The target was a UspA domain-containing protein from Nitrososphaerota.

Target sequence: MFSNILIAVDGSESASKAFHRSVYLAEKCNSKLDLVHVVQCEVGGDSANTFDVIEELKDKAMKMLEEYRAEAAKNNVPIQIVIMQGDPAKVIIELAKAKSYDLIIMGTRGRSSFKELLIGSVSQKVMHHASCPVMVVR

Starting minibinder sequence: SKDPELKKILEEEQQKILDDFKKAAKEKGIDPKIAKKSAKNLKKFLKRSAKKFFKTVRPTRKSVKKEVKKLRDIAAMAVAILAGEPVEFVDDNN

The predicted pose of the binder on its target:
């Protein structure tokens, strides 16, 4: 059970806590663990600096994800890194269906979570529409 | 001496990236004026990236291959943004 796990991160503290839970679970269950970050790019396609902005966003995402992968490797949990572009909730829902993950793990709130909401909008949408169980971590 | 060979390889791959960008933009129905402007900007970006690569990175076949993959991903992400579509990148270091 839980053979194919998707862990979604956005650089928030709750995402880091979710990541650590995902490594523990993957180790105990001998799971395949895919680490996803969804990039939202705000530049227009006709801007002269479009490709420079995309490069910076991709480099920052990769650096963050490599740090997580290195940490998981210390526990003998290999991670496949996946970077997606688009709406985070829609992308996570569609990716989980397309790759048939049997568990999604994510934080309860993202970087815009100074509100007292228990669950952020991305997590709420994923829980409502996901094709598999969702574990949300505080 | 090896730098001229690796430079030629990178430039050839960059031309392929530019050609693939133009083809993908057409296939996805992106406005031709936007696609043309974006292709011009991509060409300039690729030229700057090649100069930066050879000034800051030790050129080897492995590092050139890694650079080509990075540039190809950036171009694909730009097409996806213009088309309003999601795109997936799987890390090649797994």
């Amino acid at each position: 059970m839980f053979s194919n796990i998707l862990i979604a991160v956005d650089g928030s503290e709750s995402a880091s806590k979710a990541f650590h839970r995902s490594v523990y679970l993957a180790e105990k269950c001998n799971s395949k663990l895919d680490l996803v970050h969804v990039v939202q790019c705000e530049v227009g396609g006709d801007s002269a600096n479009t490709f420079d902005v995309i490069e910076e966003l991709k480099d920052k995402a990769m650096k963050m994800l490599e740090e997580y992968r290195a940490e998981a490797a210390k526990n003998n949990v290999p991670i496949q890194i996946v970077i997606m572009q688009g709406d985070p909730a829609k992308v996570i829902i569609e990716l989980a269906k397309a790759k048939s993950y049997d568990l999604i793990i994510m934080g309860t709130r993202g970087r815009s979570s100074f509100k007292e909401l228990l669950i952020g909008s991305v997590s709420q949408k994923v829980m409502h529409h996901a094709s598999c169980p969702v574990m949300v971590v505080r | 001496s090896k730098d001229p060979e690796l430079k030629k390889i990178l430039e050839e791959e960059q031309q392929k990236i530019l050609d693939d960008f133009k083809k993908a933009a057409k296939e996805k129905g992106i406005d031709p004026k936007i696609a043309k402007k974006s292709a011009k900007n991509l060409k300039k970006f690729l030229k700057r990236s090649a100069k930066k690569f050879f000034k800051t990175v030790r050129p080897t076949r492995k590092s050139v291959k890694k650079e080509v993959k990075k540039l190809r991903d950036i171009a694909a992400m730009a097409v996806a943004i213009l088309a309003g579509e999601p795109v997936e990148f799987v890390d090649d270091n797994n």

Binding was never measured, and every structure and outcome described here is a computed prediction.

## Candidate 1: F21M and A80Q

Carrying F21M and A80Q in the binder, the modelled complex appeared about as stable as the starting one. In the binder's first helix, F21 had rested against target F51, which methionine only grazed. Binder Q80 made no lasting contact. The pose shifted, adding hydrogen bonds to the backbone of target G45 but giving up salt bridges to target K58 and D59, changes that may have offset each other. The starting sequence remained the working design.

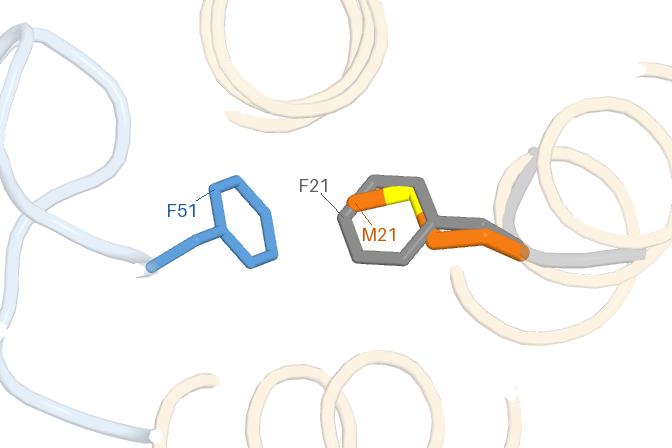
F21M beside target F51, with the old side chain in gray, the new one in orange and the target in blue, and the old binder laid onto the new pose. Each close-up shows one of several predicted models, with close polar atoms joined by dashes; the discussion ignores those that don't recur across predictions.

## Candidate 2: L82T

The binder with L82T was predicted to match the working design. Leucine at this third-helix position lay against G45 in a target loop, and the smaller, more polar threonine did the same. The contact apparently did not require a large hydrophobic side chain. The replacement was not kept.

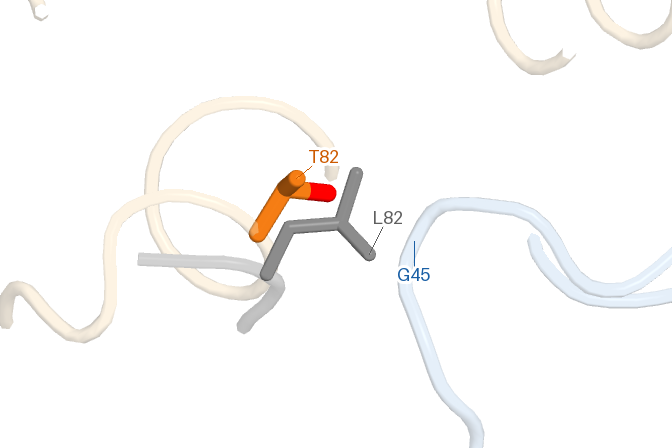
L82T next to target G45.

## Candidate 3: E88A

E88A in the binder produced tighter predicted binding than the working design. On the binder's strand, E88 had touched target V82 and M84 and formed a salt bridge with target K99; alanine retained only the M84 contact. Nearby, binder P86 met target V91 and binder D91 gained a backbone hydrogen bond to target R69, while binder F89 lost its packing against target I83.

An exposed salt bridge often barely repays the cost of stripping water from its charges, so the strand may have settled better without the glutamate. E88A entered the working design.

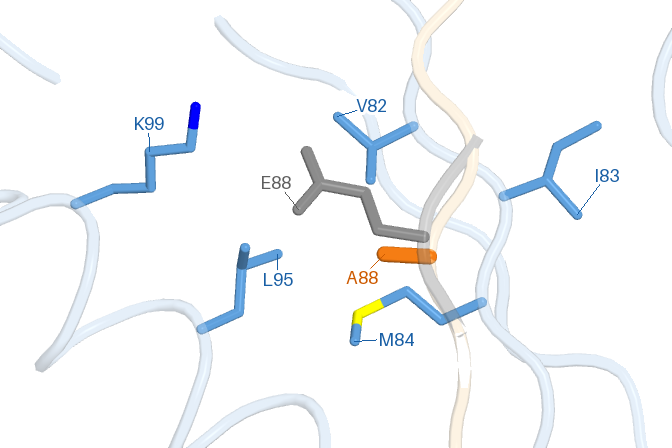
E88A with target V82, M84 and K99.

## Candidate 4: A25L and S38Q

In the A25L and S38Q mutant, predicted target binding was preserved. Binder position 25 had no stable contact before or after. In the second helix, S38 had only brushed the target, whereas glutamine reached far enough to hydrogen-bond with target T50 and the backbone of target G45 and S47. The added bonds brought no evident advantage in this pairing, and neither replacement was retained.

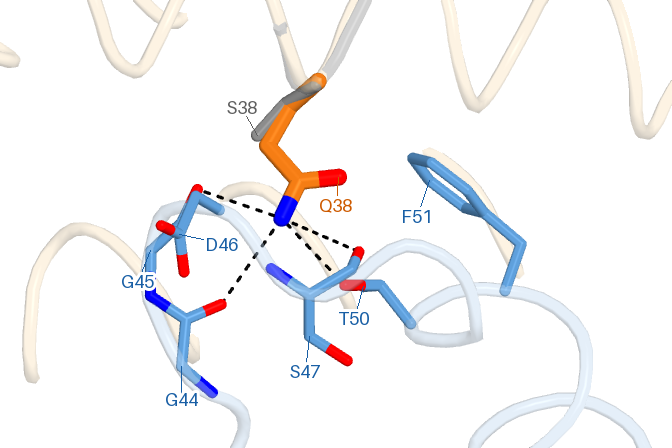
S38Q among target G45, S47 and T50.

## Candidate 5: F21L, V87A and D92T

With F21L, V87A and D92T, the computed complex appeared as stable as that of the working design. Binder L21 still touched target F51, and T92 drew closer to target Q80 than aspartate had. Binder A87 preserved valine's hydrogen bond to target Q85, a bond between backbones that needs no particular side chain. Elsewhere, binder F89 gained packing while binder D73 lost its salt bridge to target K58. The working design was unchanged.

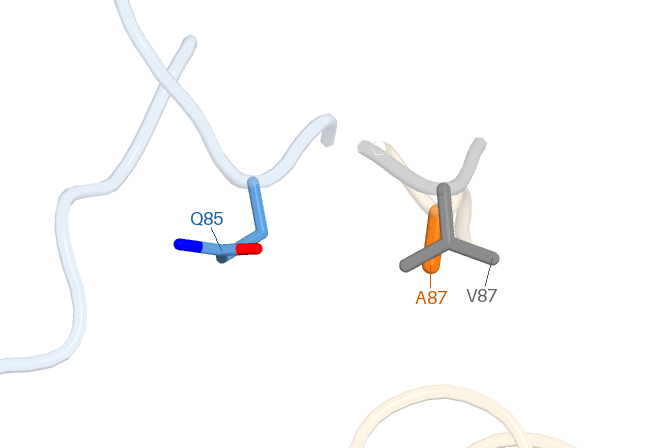
V87A opposite target Q85.

## Candidate 6: L42M and F45L

The binder with L42M and F45L was predicted to underperform the working design by a wide margin. Both original residues, in the second helix, had pressed against target F51, and F45 also lay against target D52 and E55. The candidate could not be placed reliably on the target, so its new contacts were unknown. A disrupted hydrophobic fit around the F51 ring is a plausible cause, though neither replacement was tested alone. Both were discarded.

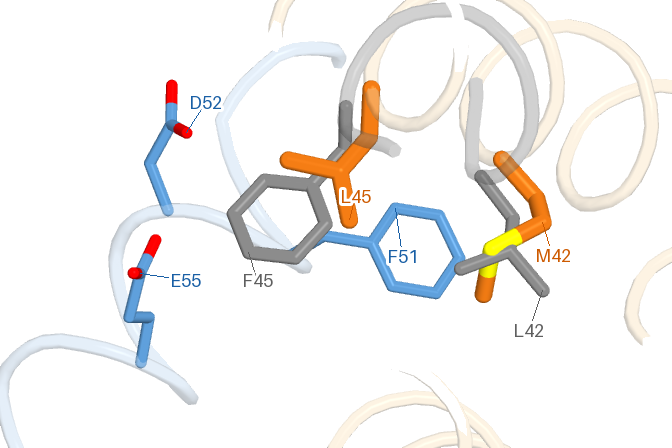
F45L and L42M with target F51, D52 and E55.

## Candidate 7: A78I and N93Q

Compared with the working design, A78I and N93Q produced looser predicted binding. In the binder's third helix, A78 had touched target F51, and isoleucine reached target T50 and I54 as well. Binder Q93 made a backbone hydrogen bond to target R69, which asparagine had scarcely met. However, binder I74 lost contact with target F51, and binder M77 with target V39. The beta-branched isoleucine may have crowded its neighbors, although its effect could not be separated from that of N93Q. The pair was dropped.

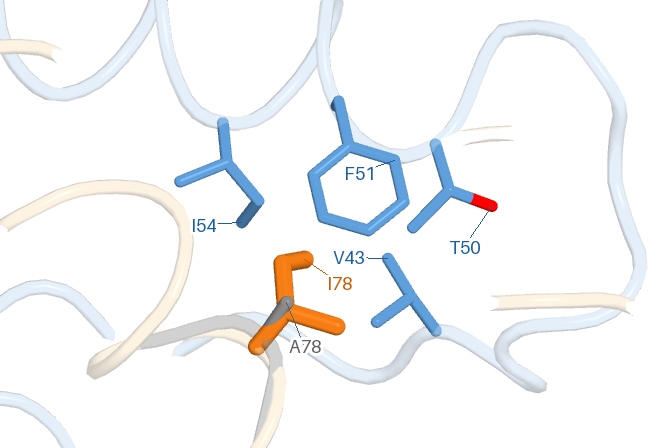
A78I against target T50, F51 and I54.

## Candidate 8: D92L

In the D92L mutant, computed target binding was diminished. Binder D92, just beyond the strand, had only skimmed target Q80. Leucine instead lay against target M62 and L65 and made a backbone hydrogen bond to target R69. Meanwhile binder D91 lost its own backbone bond to R69, and binder V90 left target Q80. Reaching the hydrophobic patch may have pulled the end of the strand out of a better arrangement. D92 was retained.

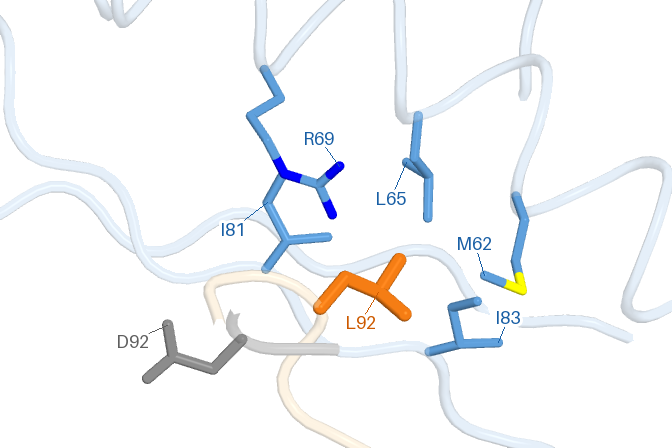
D92L near target M62, L65 and R69, with the old binder laid onto the new pose.

## Candidate 9: L82G

Carrying L82G, the modelled complex appeared about as stable as that of the working design. Glycine gave up leucine's contact with target G45 and made no lasting one of its own. Together with L82T, this suggested that the side chain at binder position 82 contributed little. The replacement was not carried forward.

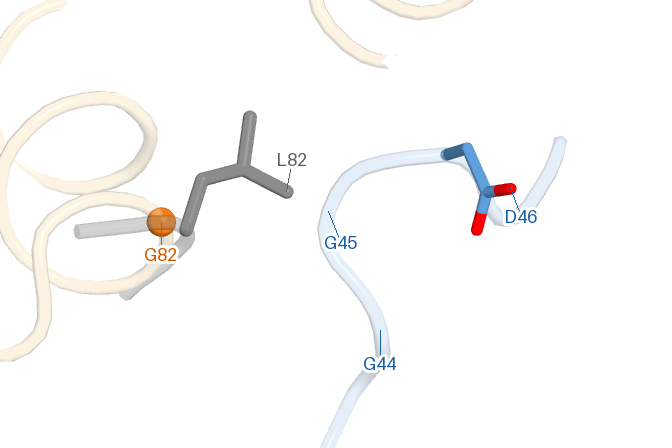
L82G beside target G44, G45 and D46.

## Candidate 10: R58P and A78L

The binder with R58P and A78L was predicted to outbind the working design. Position 58, in a binder loop, had no persistent target contact in either form. Binder L78 extended alanine's contact with target F51 to target G45, T50 and I54. Binder S38 and N41 also engaged target G45, while binder I81 exchanged target I54 for V43.

Leucine branches farther from the backbone than isoleucine and suits a helix better, so it may have filled this space with less strain. Proline could also have helped by stiffening the loop. Both replacements joined the working design.

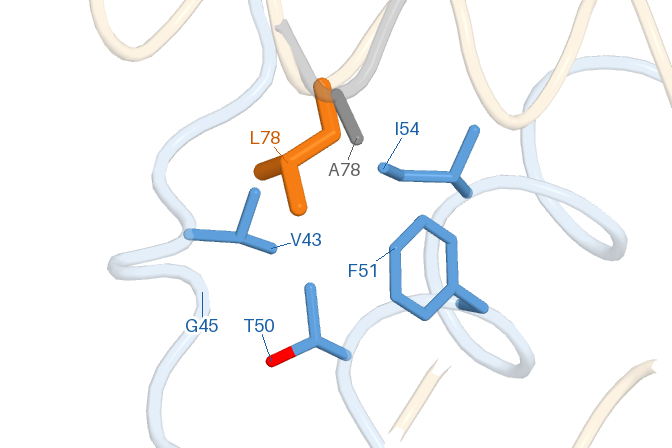
A78L among target G45, T50, F51 and I54.

## Candidate 11: S38Q, M77F and V87A

S38Q, M77F and V87A together produced tighter predicted binding than the working design. Binder S38 had hydrogen-bonded to the backbone of target G45; glutamine kept that bond and added others to target T50 and the G44 backbone. Binder F77 held methionine's contacts with target I54 and Q85, though not V39, and A87 maintained the backbone bond to Q85. Binder F89 gained packing against target I54 and I83, while binder D73 lost its salt bridge to target K58.

S38Q and V87A had each appeared in a neutral candidate, which hints at a role for the aromatic ring, but the background had since changed and no replacement was isolated. All three were carried forward.

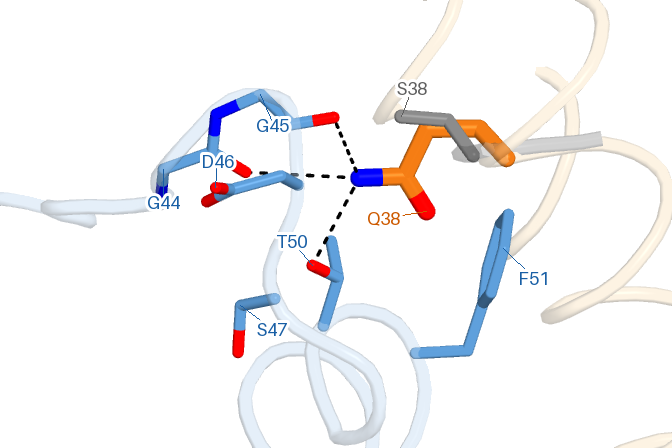
S38Q with target G44, G45 and T50.

## Candidate 12: I74T and A87G

For the I74T and A87G mutant, predicted target binding was diminished. Like isoleucine, binder T74 touched target F51, I54 and E55, and it added a hydrogen bond to E55. Binder G87 kept the backbone bond to target Q85. The contacts alone did not explain the decline; a polar group beside hydrophobic residues, or a more flexible strand, might have been responsible. Neither replacement was kept.

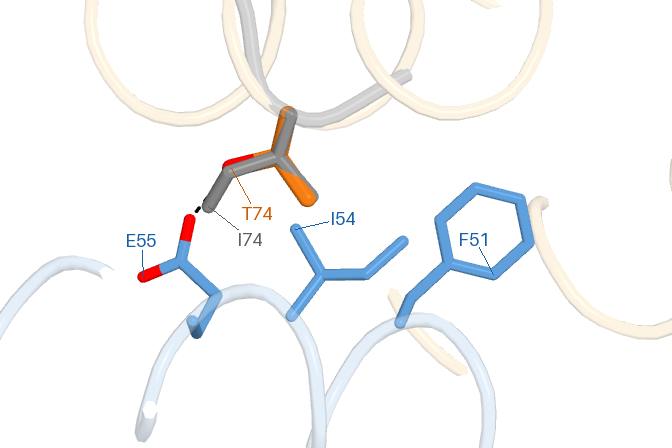
I74T against target F51, I54 and E55.

## Candidate 13: D91W

Carrying D91W, the modelled complex appeared far less stable than that of the working design. Although close to the like charge of target E66, binder D91 had formed a salt bridge with target R69 and paired with the backbone of target I81. With tryptophan the binder adopted a different pose, in which W91 lay against target R21, Y24 and M135 and bonded to the backbone of target V136 and R138. The bulky, uncharged ring probably could not anchor the strand at its original site. D91 stayed.

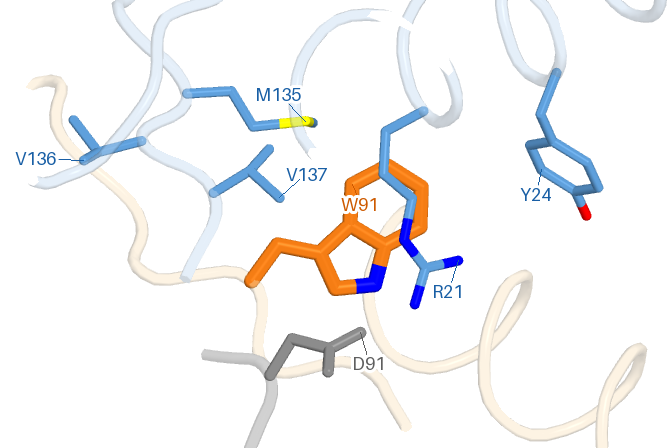
D91W near target R21, Y24 and M135, with the old binder laid onto the new pose.

## Candidate 14: F89L and D92L

The binder with F89L and D92L was predicted to fall far short of the working design. Binder F89 had bridged target I54, K58 and I83 while pairing with the I83 backbone, and binder D92 had rested on target Q80. No dependable arrangement of the new complex emerged. D92L had already been unfavorable alone in an earlier background, and losing the ring that spanned the target's helix and strand may have compounded the harm. The pair was rejected.

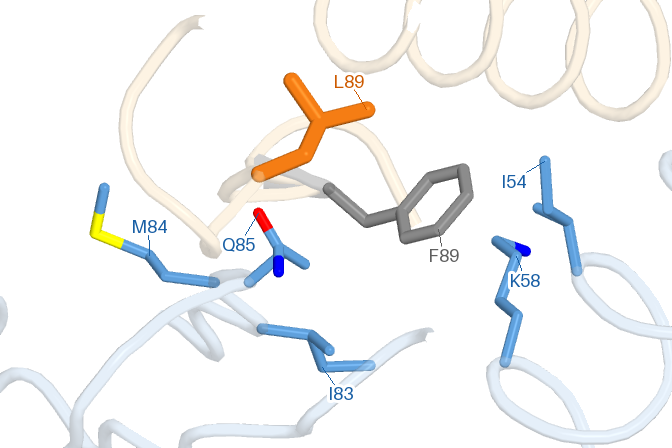
F89L with target I54, K58 and I83, the variant laid onto the earlier design's pose.

## Candidate 15: N41W, D91W and N93W

Relative to the working design, N41W, D91W and N93W produced much looser predicted binding. Binder N41 had hydrogen-bonded to the backbone of target S47 and touched target A48 and F51; binder D91 had held target R69, which N93 only grazed. In the altered pose, W41 met target M1, F2 and C29, W91 met target M135 and R138, and W93 met target R21 and Y24. D91W alone had sufficed to displace the binder, so little could be concluded about the other two. None was retained.

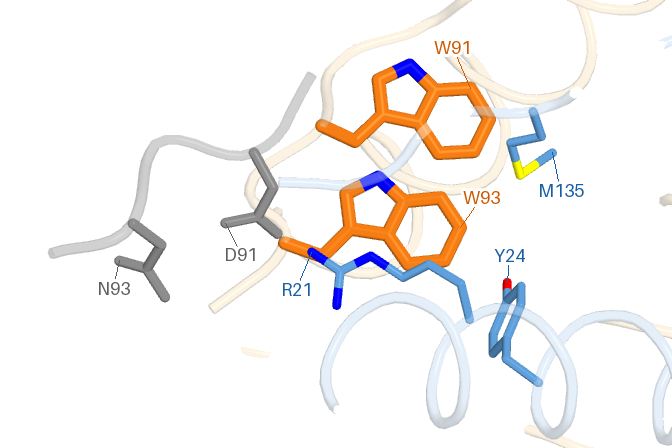
D91W and N93W near target R21, Y24 and M135, with the old binder laid onto the new pose.

## Candidate 16: F77L

In the F77L mutant, predicted target binding was greatly diminished. Leucine touched target I54 and Q85 just as phenylalanine had, but binder F89 lost target I54 and binder D92 lost target Q80. Binder Q38 and D73 gained contacts with target F51 and K58, respectively. These modest shifts did not fully account for so large a decline. The broad ring may have supported the packing around I54 in a way leucine could not. F77 was kept.

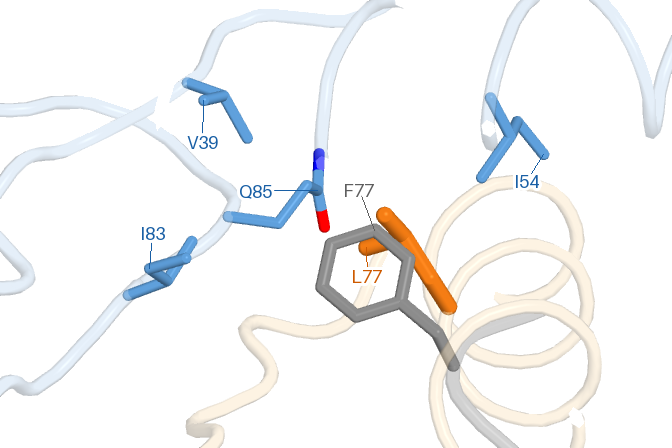
F77L among target V39, I54, I83 and Q85.

## The resulting design

Candidate 11 was the best overall, carrying S38Q, R58P, M77F, A78L, V87A and E88A. It was predicted to bind far better than the starting design, and its interface was modelled with confidence.

Final sequence: SKDPELKKILEEEQQKILDDFKKAAKEKGIDPKIAKKQAKNLKKFLKRSAKKFFKTVPPTRKSVKKEVKKLRDIAAFLVAILAGEPAAFVDDNN

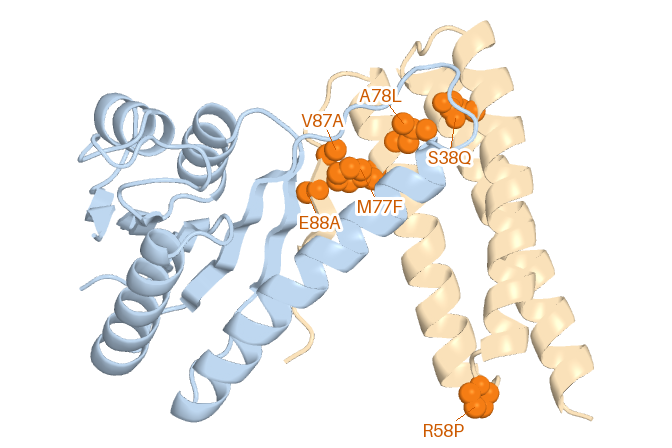
The final complex, with the target in pale blue, the binder in pale orange and the side chains that differ from the start as orange spheres.

The predictions favored a hydrophobic enclosure for target F51 and I54, built from binder L42, F45, I74, F77, L78 and F89. Phenylalanine was strongly preferred to leucine at 77. Evidence from combined replacements also favored aromatic rings at 45 and 89, leucine at 42 and 78, and isoleucine over threonine at 74. Beside this core, the best design used the amides of binder Q38 and N41 to hydrogen-bond with the backbone of the target loop from G44 to S47.

The models also favored a binder strand paired with target I81, I83 and Q85, with alanine rather than glutamate at binder position 88 and aspartate at 91 facing target R69. Binder positions 21 and 82 tolerated the replacements tried, and 87 accepted valine or alanine. The predictions argued against tryptophan at 91, leucine at 92 and smaller side chains in the core, even where the replacement made new contacts.